# Annotated Variants of a Helical Minibinder Against ArdC

The target is the antirestriction protein ArdC from Litorivivens; the sequence shown may be only one domain of it.

Target sequence: MIRHFVLLKWNQTLSEEQLTTFNAAYAALPEQVTSIRNIAHGPDKQFYPGNYDYVLMLDFDNKADLDDYVASPAHAELLEKVVGPFLEGWAIAQIEI

Starting binder design, 82 residues: GAEEELLAGYPPSDRYVLQFIAVLAKYAVRAVRREYPDVSDEELERVRRRFLRWAARNLRRIAHRMTPRVVLRIIRRRIRER

Backbone model:
């Protein structure tokens, strides 16, 4: 199984309404991309200086399913319309579990 | 669309990183349009597509350097020198 991580850095402080919209968009991903086995997402707890602002974790059976997610319209729309307005930086990583 | 077509010519892993860069370019073009109201939408689109092709060709060298400010600076410069 492949565990995929996305760390996002915001260009501004998000309002409660903006965060609620963001959380709802990620919560809806498994309905749109059935190859997602597990999901976890949310604002970073800011325990240590220099942390990113938001974390997404997605599990897939294999890399091919991850690549299908990346190519999906759901992912493209989320990145462009929901993430894009606030995006300052990103980091991605994948591990085998 | 045109972005989907451009990105389809690259390996899946390159496409993923290019998707992030493409989003940054979209918002850079919106900002530059406000700065240069006389530039046509067609010209802005041509500059954006040329930037994305350049980014794709240089991806391994530049991916970790592509911030909103860097992308905006590049797009702004290309419009000025069009």

Everything below, structures and outcomes alike, is computed rather than measured: each variant is judged from a predicted model of the complex and how well its interface scores.

## K26P

This change replaces Lys26, in helix 2 of the binder, with proline. The variant ranks worse than the starting design, which therefore remains the incumbent.

In the incumbent, Lys26 lies against the target's Glu80 and forms a salt bridge with it. The model of the variant is too uncertain to show what Pro26 touches. A likely reason for the drop is charge: proline has none to offer the acidic Glu80.

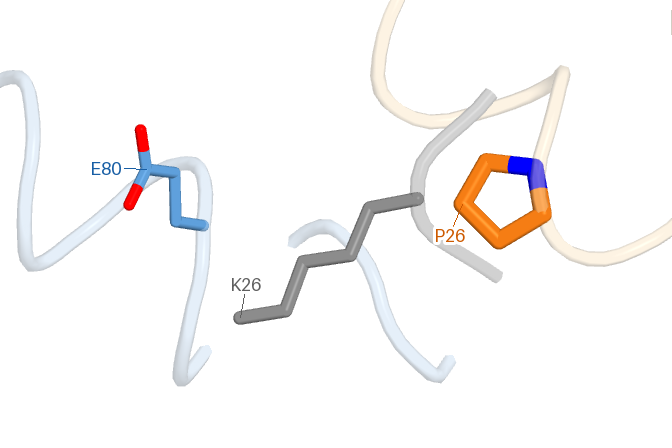
Close-up of K26P beside the target's Glu80, with the old side chain in gray, the new one in orange and the target in blue. Here and below, any dashes link polar atoms that lie close in one sampled model; only those that persist from model to model count as bonds in the text.

## Y16S/F20I

Two helix 2 residues of the binder change together here, Tyr16 to serine and Phe20 to isoleucine. The pair is expected to be a weaker binder than the incumbent, which stays in place.

Before the change, Tyr16 hydrogen-bonds to the target's His4 and rests against His4, Val70, His75 and Ile92. Phe20 sits among Leu79, Leu87 and Trp90. Neither replacement has a reliably placed contact in the new model. Both are smaller than the residues they replace, so they probably fill less of the space against the target. Because they were tried together, the loss can't be assigned to either one.

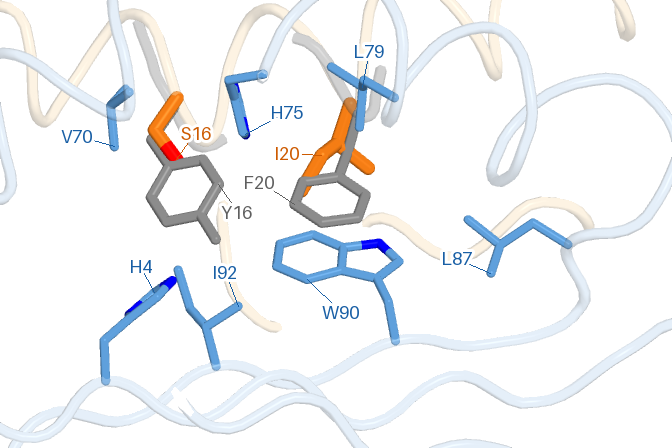
Close-up of Y16S/F20I, drawn with the target's His4, Val70, His75, Leu79, Leu87, Trp90 and Ile92.

## L24Y/Y27F

Further along helix 2, Leu24 becomes tyrosine and Tyr27 becomes phenylalanine. The calculation disfavors this variant, and the incumbent is kept.

Leu24 originally packs against the target's Leu87. Tyr27 uses its side chain to hydrogen-bond to the backbone of Glu80, and also covers Gly84 and Pro85. The variant's model doesn't place either new residue with confidence. One plausible cost is polarity: phenylalanine lacks tyrosine's hydroxyl and can't replace that hydrogen bond. How much the change at position 24 matters remains open.

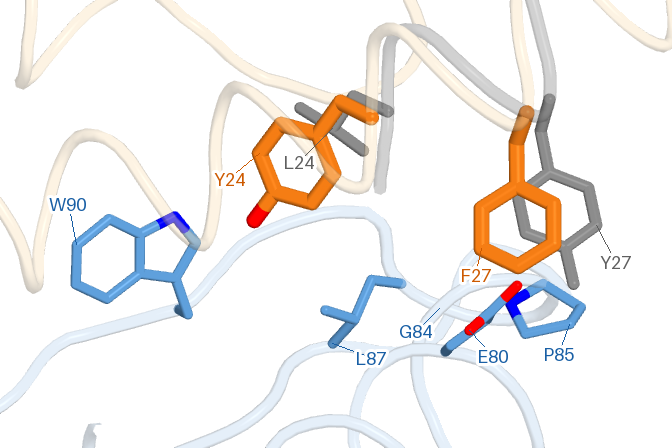
Close-up of L24Y/Y27F, drawn with the target's Glu80, Gly84, Pro85, Leu87 and Trp90.

## F20N

Position 20 changes alone this time, from phenylalanine to asparagine. The variant scores far below the incumbent, which is unchanged.

Phe20 of the binder packs against the target's Leu79, Leu87 and Trp90, a largely hydrophobic group. No dependable contact can be read for Asn20. The likely problem is polarity, since an amide side chain gains little from greasy neighbors. With only one residue changed, the predicted loss belongs to this substitution.

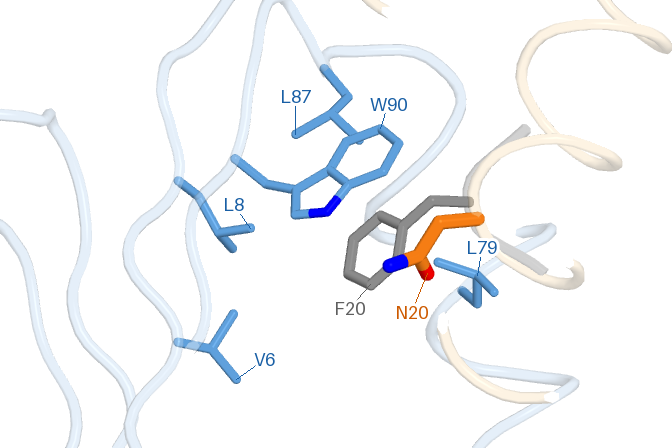
Close-up of F20N, drawn with the target's Val6, Leu8, Leu79, Leu87 and Trp90.

## Y16E/V17N

Neighboring residues in helix 2 change together: Tyr16 to glutamate and Val17 to asparagine. This variant is expected to be a stronger binder than the starting design, and it becomes the new incumbent.

Tyr16 had a hydrogen bond to the target's His4. Glu16 has hydrogen bonds to both His4 and His75, and still packs on Val70, His75 and Ile92, though no longer on His4. Val17 made only slight contact with Trp90, whereas Asn17 hydrogen-bonds to it. Elsewhere in the binder, Arg15 now meets Val70, Phe20 reaches Leu8, and Ile21 packs on Trp90. An acidic side chain plausibly suits a site with two histidines, but the two changes aren't separated, so they share the credit.

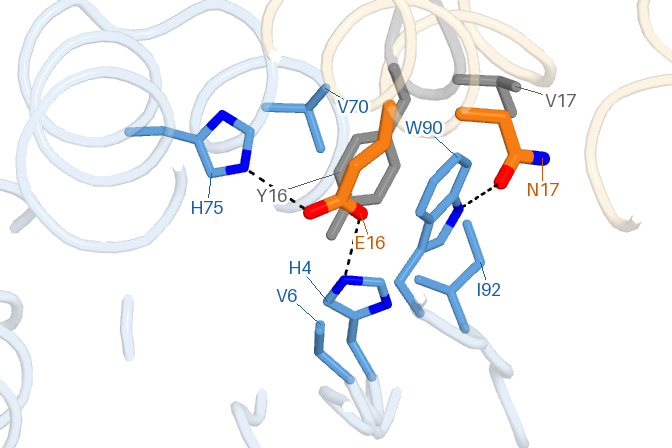
Close-up of Y16E/V17N, drawn with the target's His4, Val6, Val70, His75, Trp90 and Ile92.

## E16D/L24I

Here Glu16 is shortened to aspartate, and Leu24, also in helix 2, becomes isoleucine. The variant ranks far worse than the incumbent, and neither change is carried forward.

Asp16 keeps a hydrogen bond to the target's His75 and its packing on Val70 and Ile92. It loses the hydrogen bond to His4 and the packing on His75. Ile24 touches the same two target residues as Leu24 did, Leu87 and Trp90. Aspartate has the same charge as glutamate but a shorter reach, which may explain the lost contacts. Even so, the test doesn't separate the two changes.

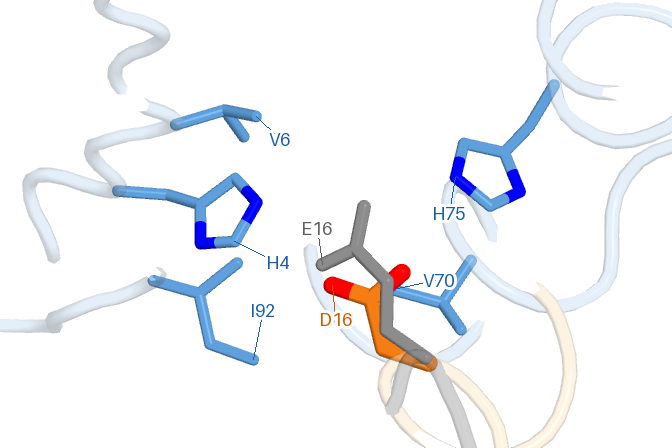
Close-up of E16D, drawn with the target's His4, Val6, Val70, His75 and Ile92.

## I79V

Ile79, in helix 4 of the binder, becomes valine. The variant scores about level with the incumbent, so the existing design is retained.

Neither side chain has a lasting contact with the target. A small trim between two similar hydrophobic residues, away from the interface, would be expected to matter little.

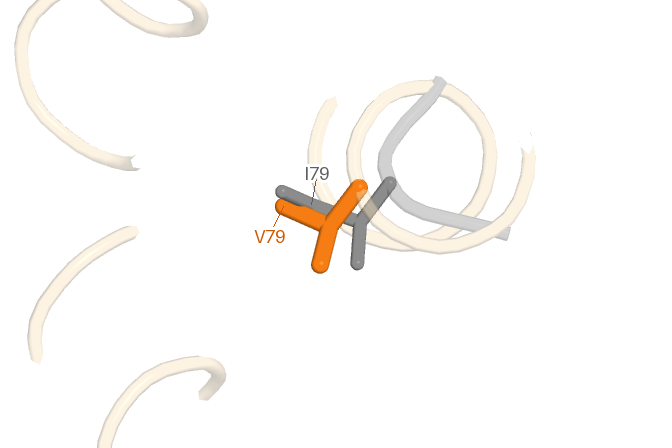
Close-up of I79V, where no target residue is close enough to be drawn.

## L24R/Y27I

Leu24 becomes arginine and Tyr27 becomes isoleucine, both in helix 2. The pair is strongly disfavored by the calculation, leaving the incumbent as it was.

Leu24 packs on the target's Leu87 and Trp90, while Tyr27 bonds to the backbone of Glu80 and covers Gly84 and Pro85. The positions of Arg24 and Ile27 in the new model can't be trusted. Arginine probably fits poorly because it brings a charge to a spot where leucine had hydrophobic company. Isoleucine at position 27 may contribute too, and the pair can't tell us how much.

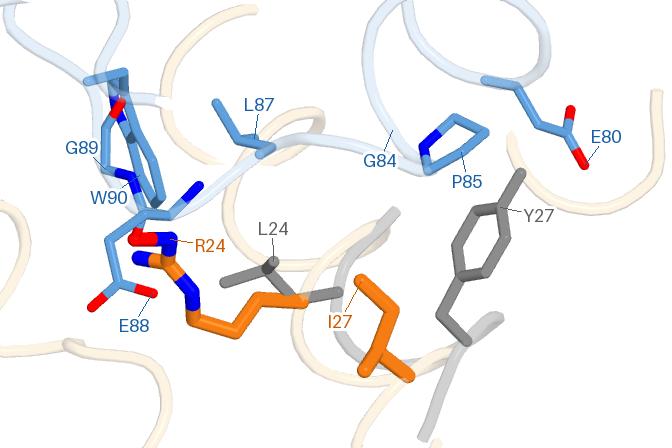
Close-up of L24R/Y27I, drawn with the target's Glu80, Gly84, Pro85, Leu87, Glu88, Gly89 and Trp90.

## E16M/F20W

This variant puts methionine at position 16 and tryptophan at position 20. It is expected to be a much weaker binder than the incumbent, which holds its place.

The contacts of the new residues alone wouldn't suggest this. Trp20 keeps all of Phe20's target neighbors and adds Val6 and Val83, while Met16 packs on His4, Val70 and Ile92. However, Glu16's hydrogen bonds to His4 and His75 are gone. So are Arg15's packing on Val70, Asn17's hydrogen bond to Trp90 and Leu24's packing on Leu87. Uncharged methionine is probably a poor substitute for glutamate beside the histidines, although the larger Trp20 may also share the blame.

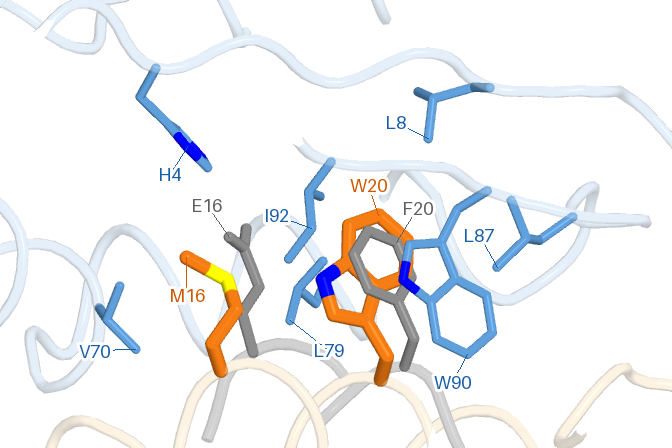
Close-up of E16M/F20W, drawn with the target's His4, Leu8, Val70, Leu79, Leu87, Trp90 and Ile92.

## F20L

Phe20 is replaced by leucine, with nothing else altered. The variant ranks worse than the incumbent and is set aside.

Leu20 still packs on the target's Leu79, Leu87 and Trp90, but loses contact with Leu8. Leucine is hydrophobic too, so the likely shortfall is its smaller, non-aromatic side chain.

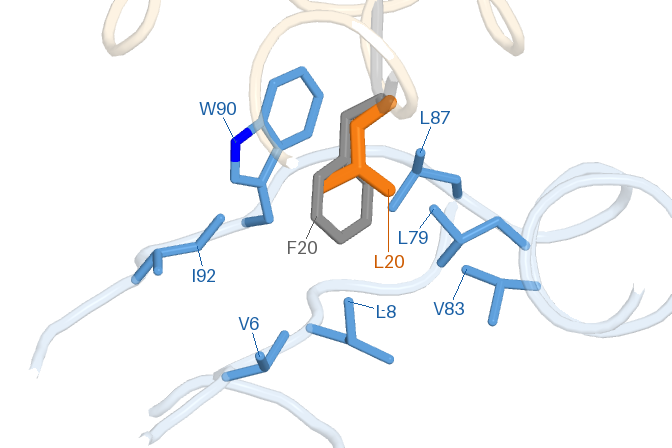
Close-up of F20L, drawn with the target's Val6, Leu8, Leu79, Val83, Leu87, Trp90 and Ile92.

## S13E

Ser13, in helix 2 of the binder, becomes glutamate. The calculation favors this variant over the previous design, and it takes over as the incumbent.

Ser13 had no steady contact with the target. Glu13 comes near the target's Lys63, though the contact in this model is slight. Attraction between opposite charges is a reasonable explanation, offered cautiously given how loose the contact is.

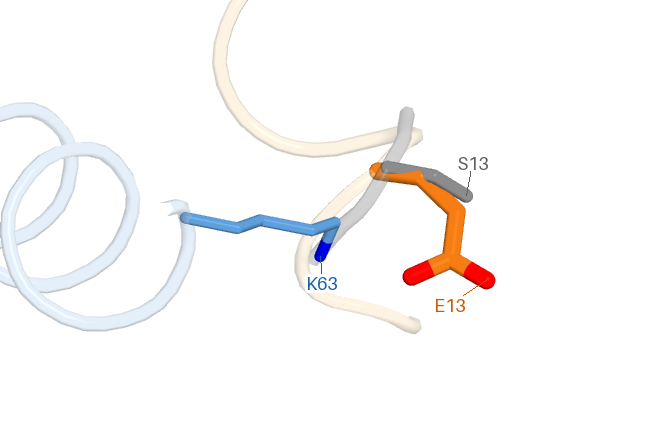
Close-up of S13E beside the target's Lys63.

## F20V/M66A

Phe20 becomes valine while Met66, in a loop of the binder, becomes alanine. This variant scores far below the incumbent, which remains the design to beat.

Phe20 packs on the target's Leu8, Leu79, Leu87 and Trp90; Met66 only grazes Glu88 and Trp90. The model gives no trustworthy placement for either replacement. Both changes remove bulk, which probably leaves the hydrophobic surface less well covered. The share due to each is unknown.

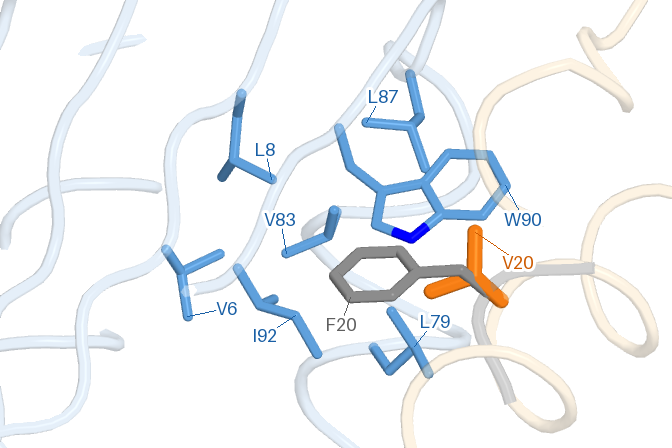
Close-up of F20V, drawn with the target's Val6, Leu8, Leu79, Val83, Leu87, Trp90 and Ile92.

## H64Q

In helix 3 of the binder, His64 becomes glutamine. The result is essentially a tie with the incumbent, and the change isn't adopted.

His64 has no steady contact with the target, whereas Gln64 packs on Trp90 and Ala91. The added contacts bring no predicted gain, and the model doesn't show why.

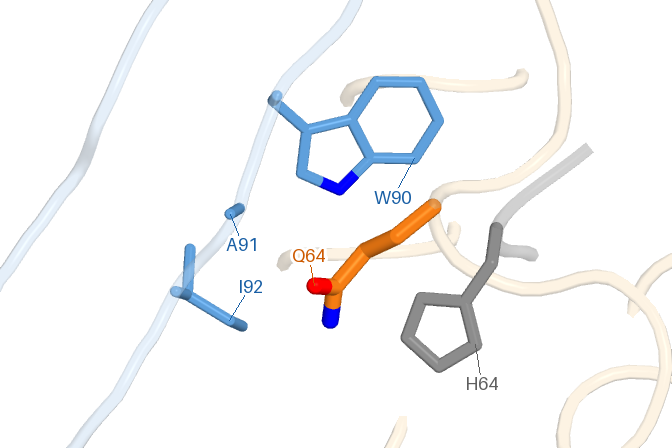
Close-up of H64Q, drawn with the target's Trp90, Ala91 and Ile92.

## F20D

Phe20 becomes aspartate, again as a single change. The variant ranks far worse, and the incumbent stands.

Phe20's packing on the target's Leu8, Leu79, Leu87 and Trp90 has no dependable replacement in the variant's model. A negative charge is likely to be costly among such hydrophobic neighbors.

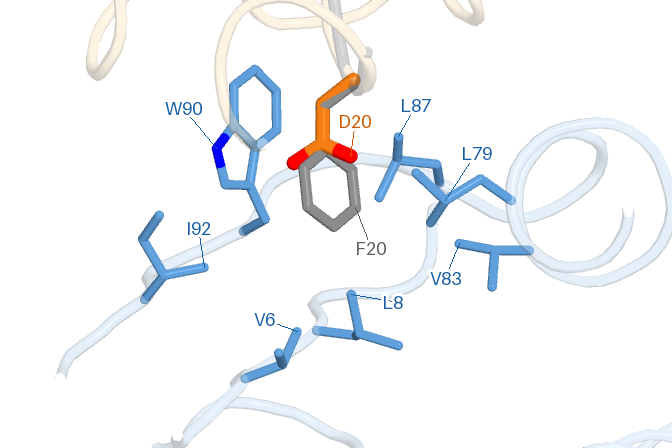
Close-up of F20D, with the variant laid onto the earlier design's pose and the target's Val6, Leu8, Leu79, Val83, Leu87, Trp90 and Ile92 drawn.

## V23T

Val23, in helix 2, becomes threonine, a side chain of similar size but greater polarity. The variant is predicted to bind more weakly than the incumbent and isn't carried forward.

Val23 packs on the target's Leu79, Glu80 and Gly84; Thr23 makes only faint contact with the same three. Arg15 also loses its packing on Val70 and Ala71, and Glu16 its hydrogen bond to His4. Threonine's added polarity may suit this packing position less well, though the contacts don't explain why the more distant ones go too.

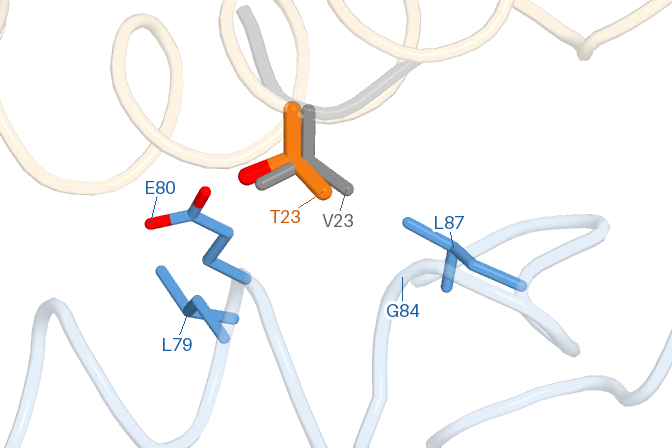
Close-up of V23T, drawn with the target's Leu79, Glu80, Gly84 and Leu87.

## P68R

Pro68, in helix 4 of the binder, becomes arginine. This variant scores above the previous design and replaces it as the incumbent.

Pro68 packed on the target's Glu88. Arg68 does too, while also packing on Asn11 and forming hydrogen bonds to Glu88 through its own backbone. Nearby, Arg69 gains a backbone hydrogen bond to Glu88, and Asn17 now packs on Trp90. A positive residue plausibly suits acidic Glu88, although the model shows packing and backbone bonds here rather than a salt bridge.

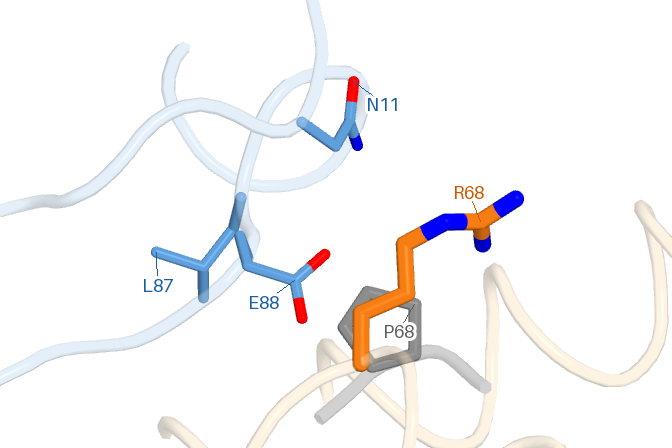
Close-up of P68R, drawn with the target's Asn11, Leu87 and Glu88.

## The final design

The overall best is the incumbent after P68R. It carries S13E, Y16E, V17N and P68R, and ranks far better than the starting design in the calculation.

Final design: GAEEELLAGYPPEDRENLQFIAVLAKYAVRAVRREYPDVSDEELERVRRRFLRWAARNLRRIAHRMTRRVVLRIIRRRIRER

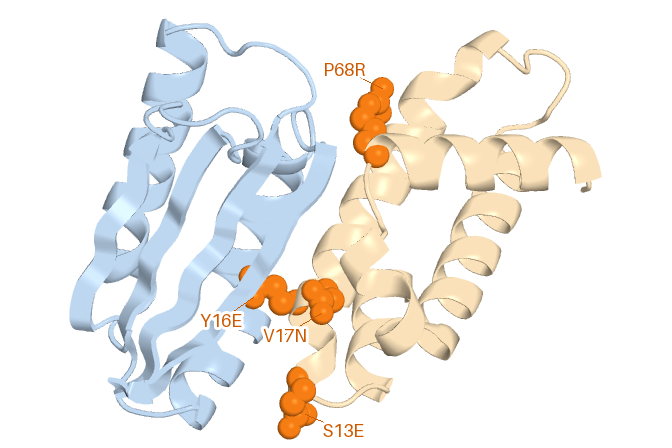
The whole final complex, with the target in pale blue, the binder in pale orange and the side chains that differ from the start shown as orange spheres.

## What this target wants from a binder

The predictions favor a binder whose helix 2 carries most of the interface, with support from the start of helix 4.

At the center, the target's Leu8, Leu79, Leu87 and Trp90 call for a large aromatic side chain, and Phe20 is the best tried. Leucine, asparagine and aspartate each rank worse as single changes, the two polar ones by a wide margin. Isoleucine, valine and tryptophan also appear only in losing variants, but always with a second change. Nearby, Val23 is preferred to threonine, which argues for keeping that position hydrophobic.

Beside His4 and His75, glutamate at position 16 looks best. Serine, aspartate and methionine all occur in disfavored variants, though each came with another change. Asn17 accompanies Glu16 in the better design and bonds to Trp90, but its separate value is untested.

Leu24 and Tyr27 are best left alone: every variant that alters them loses. None isolates either position, so this is caution rather than proof.

Charge matters around the edge. Glu13 forms a salt bridge with Lys63 in the final model, Lys26 pairs with Glu80, and Arg68 sits well beside Glu88. Proline is a poor choice at position 26, but as the only replacement tried there, it doesn't prove that the lost charge is the cause. The binder's Glu3 lies near Glu80, a like-charged pairing that was never varied and might be worth testing.

Above all, the predictions advise against placing polar or charged groups in the hydrophobic center, and against judging a change by its number of new contacts: tryptophan at position 20 and glutamine at position 64 both added some, without a predicted gain.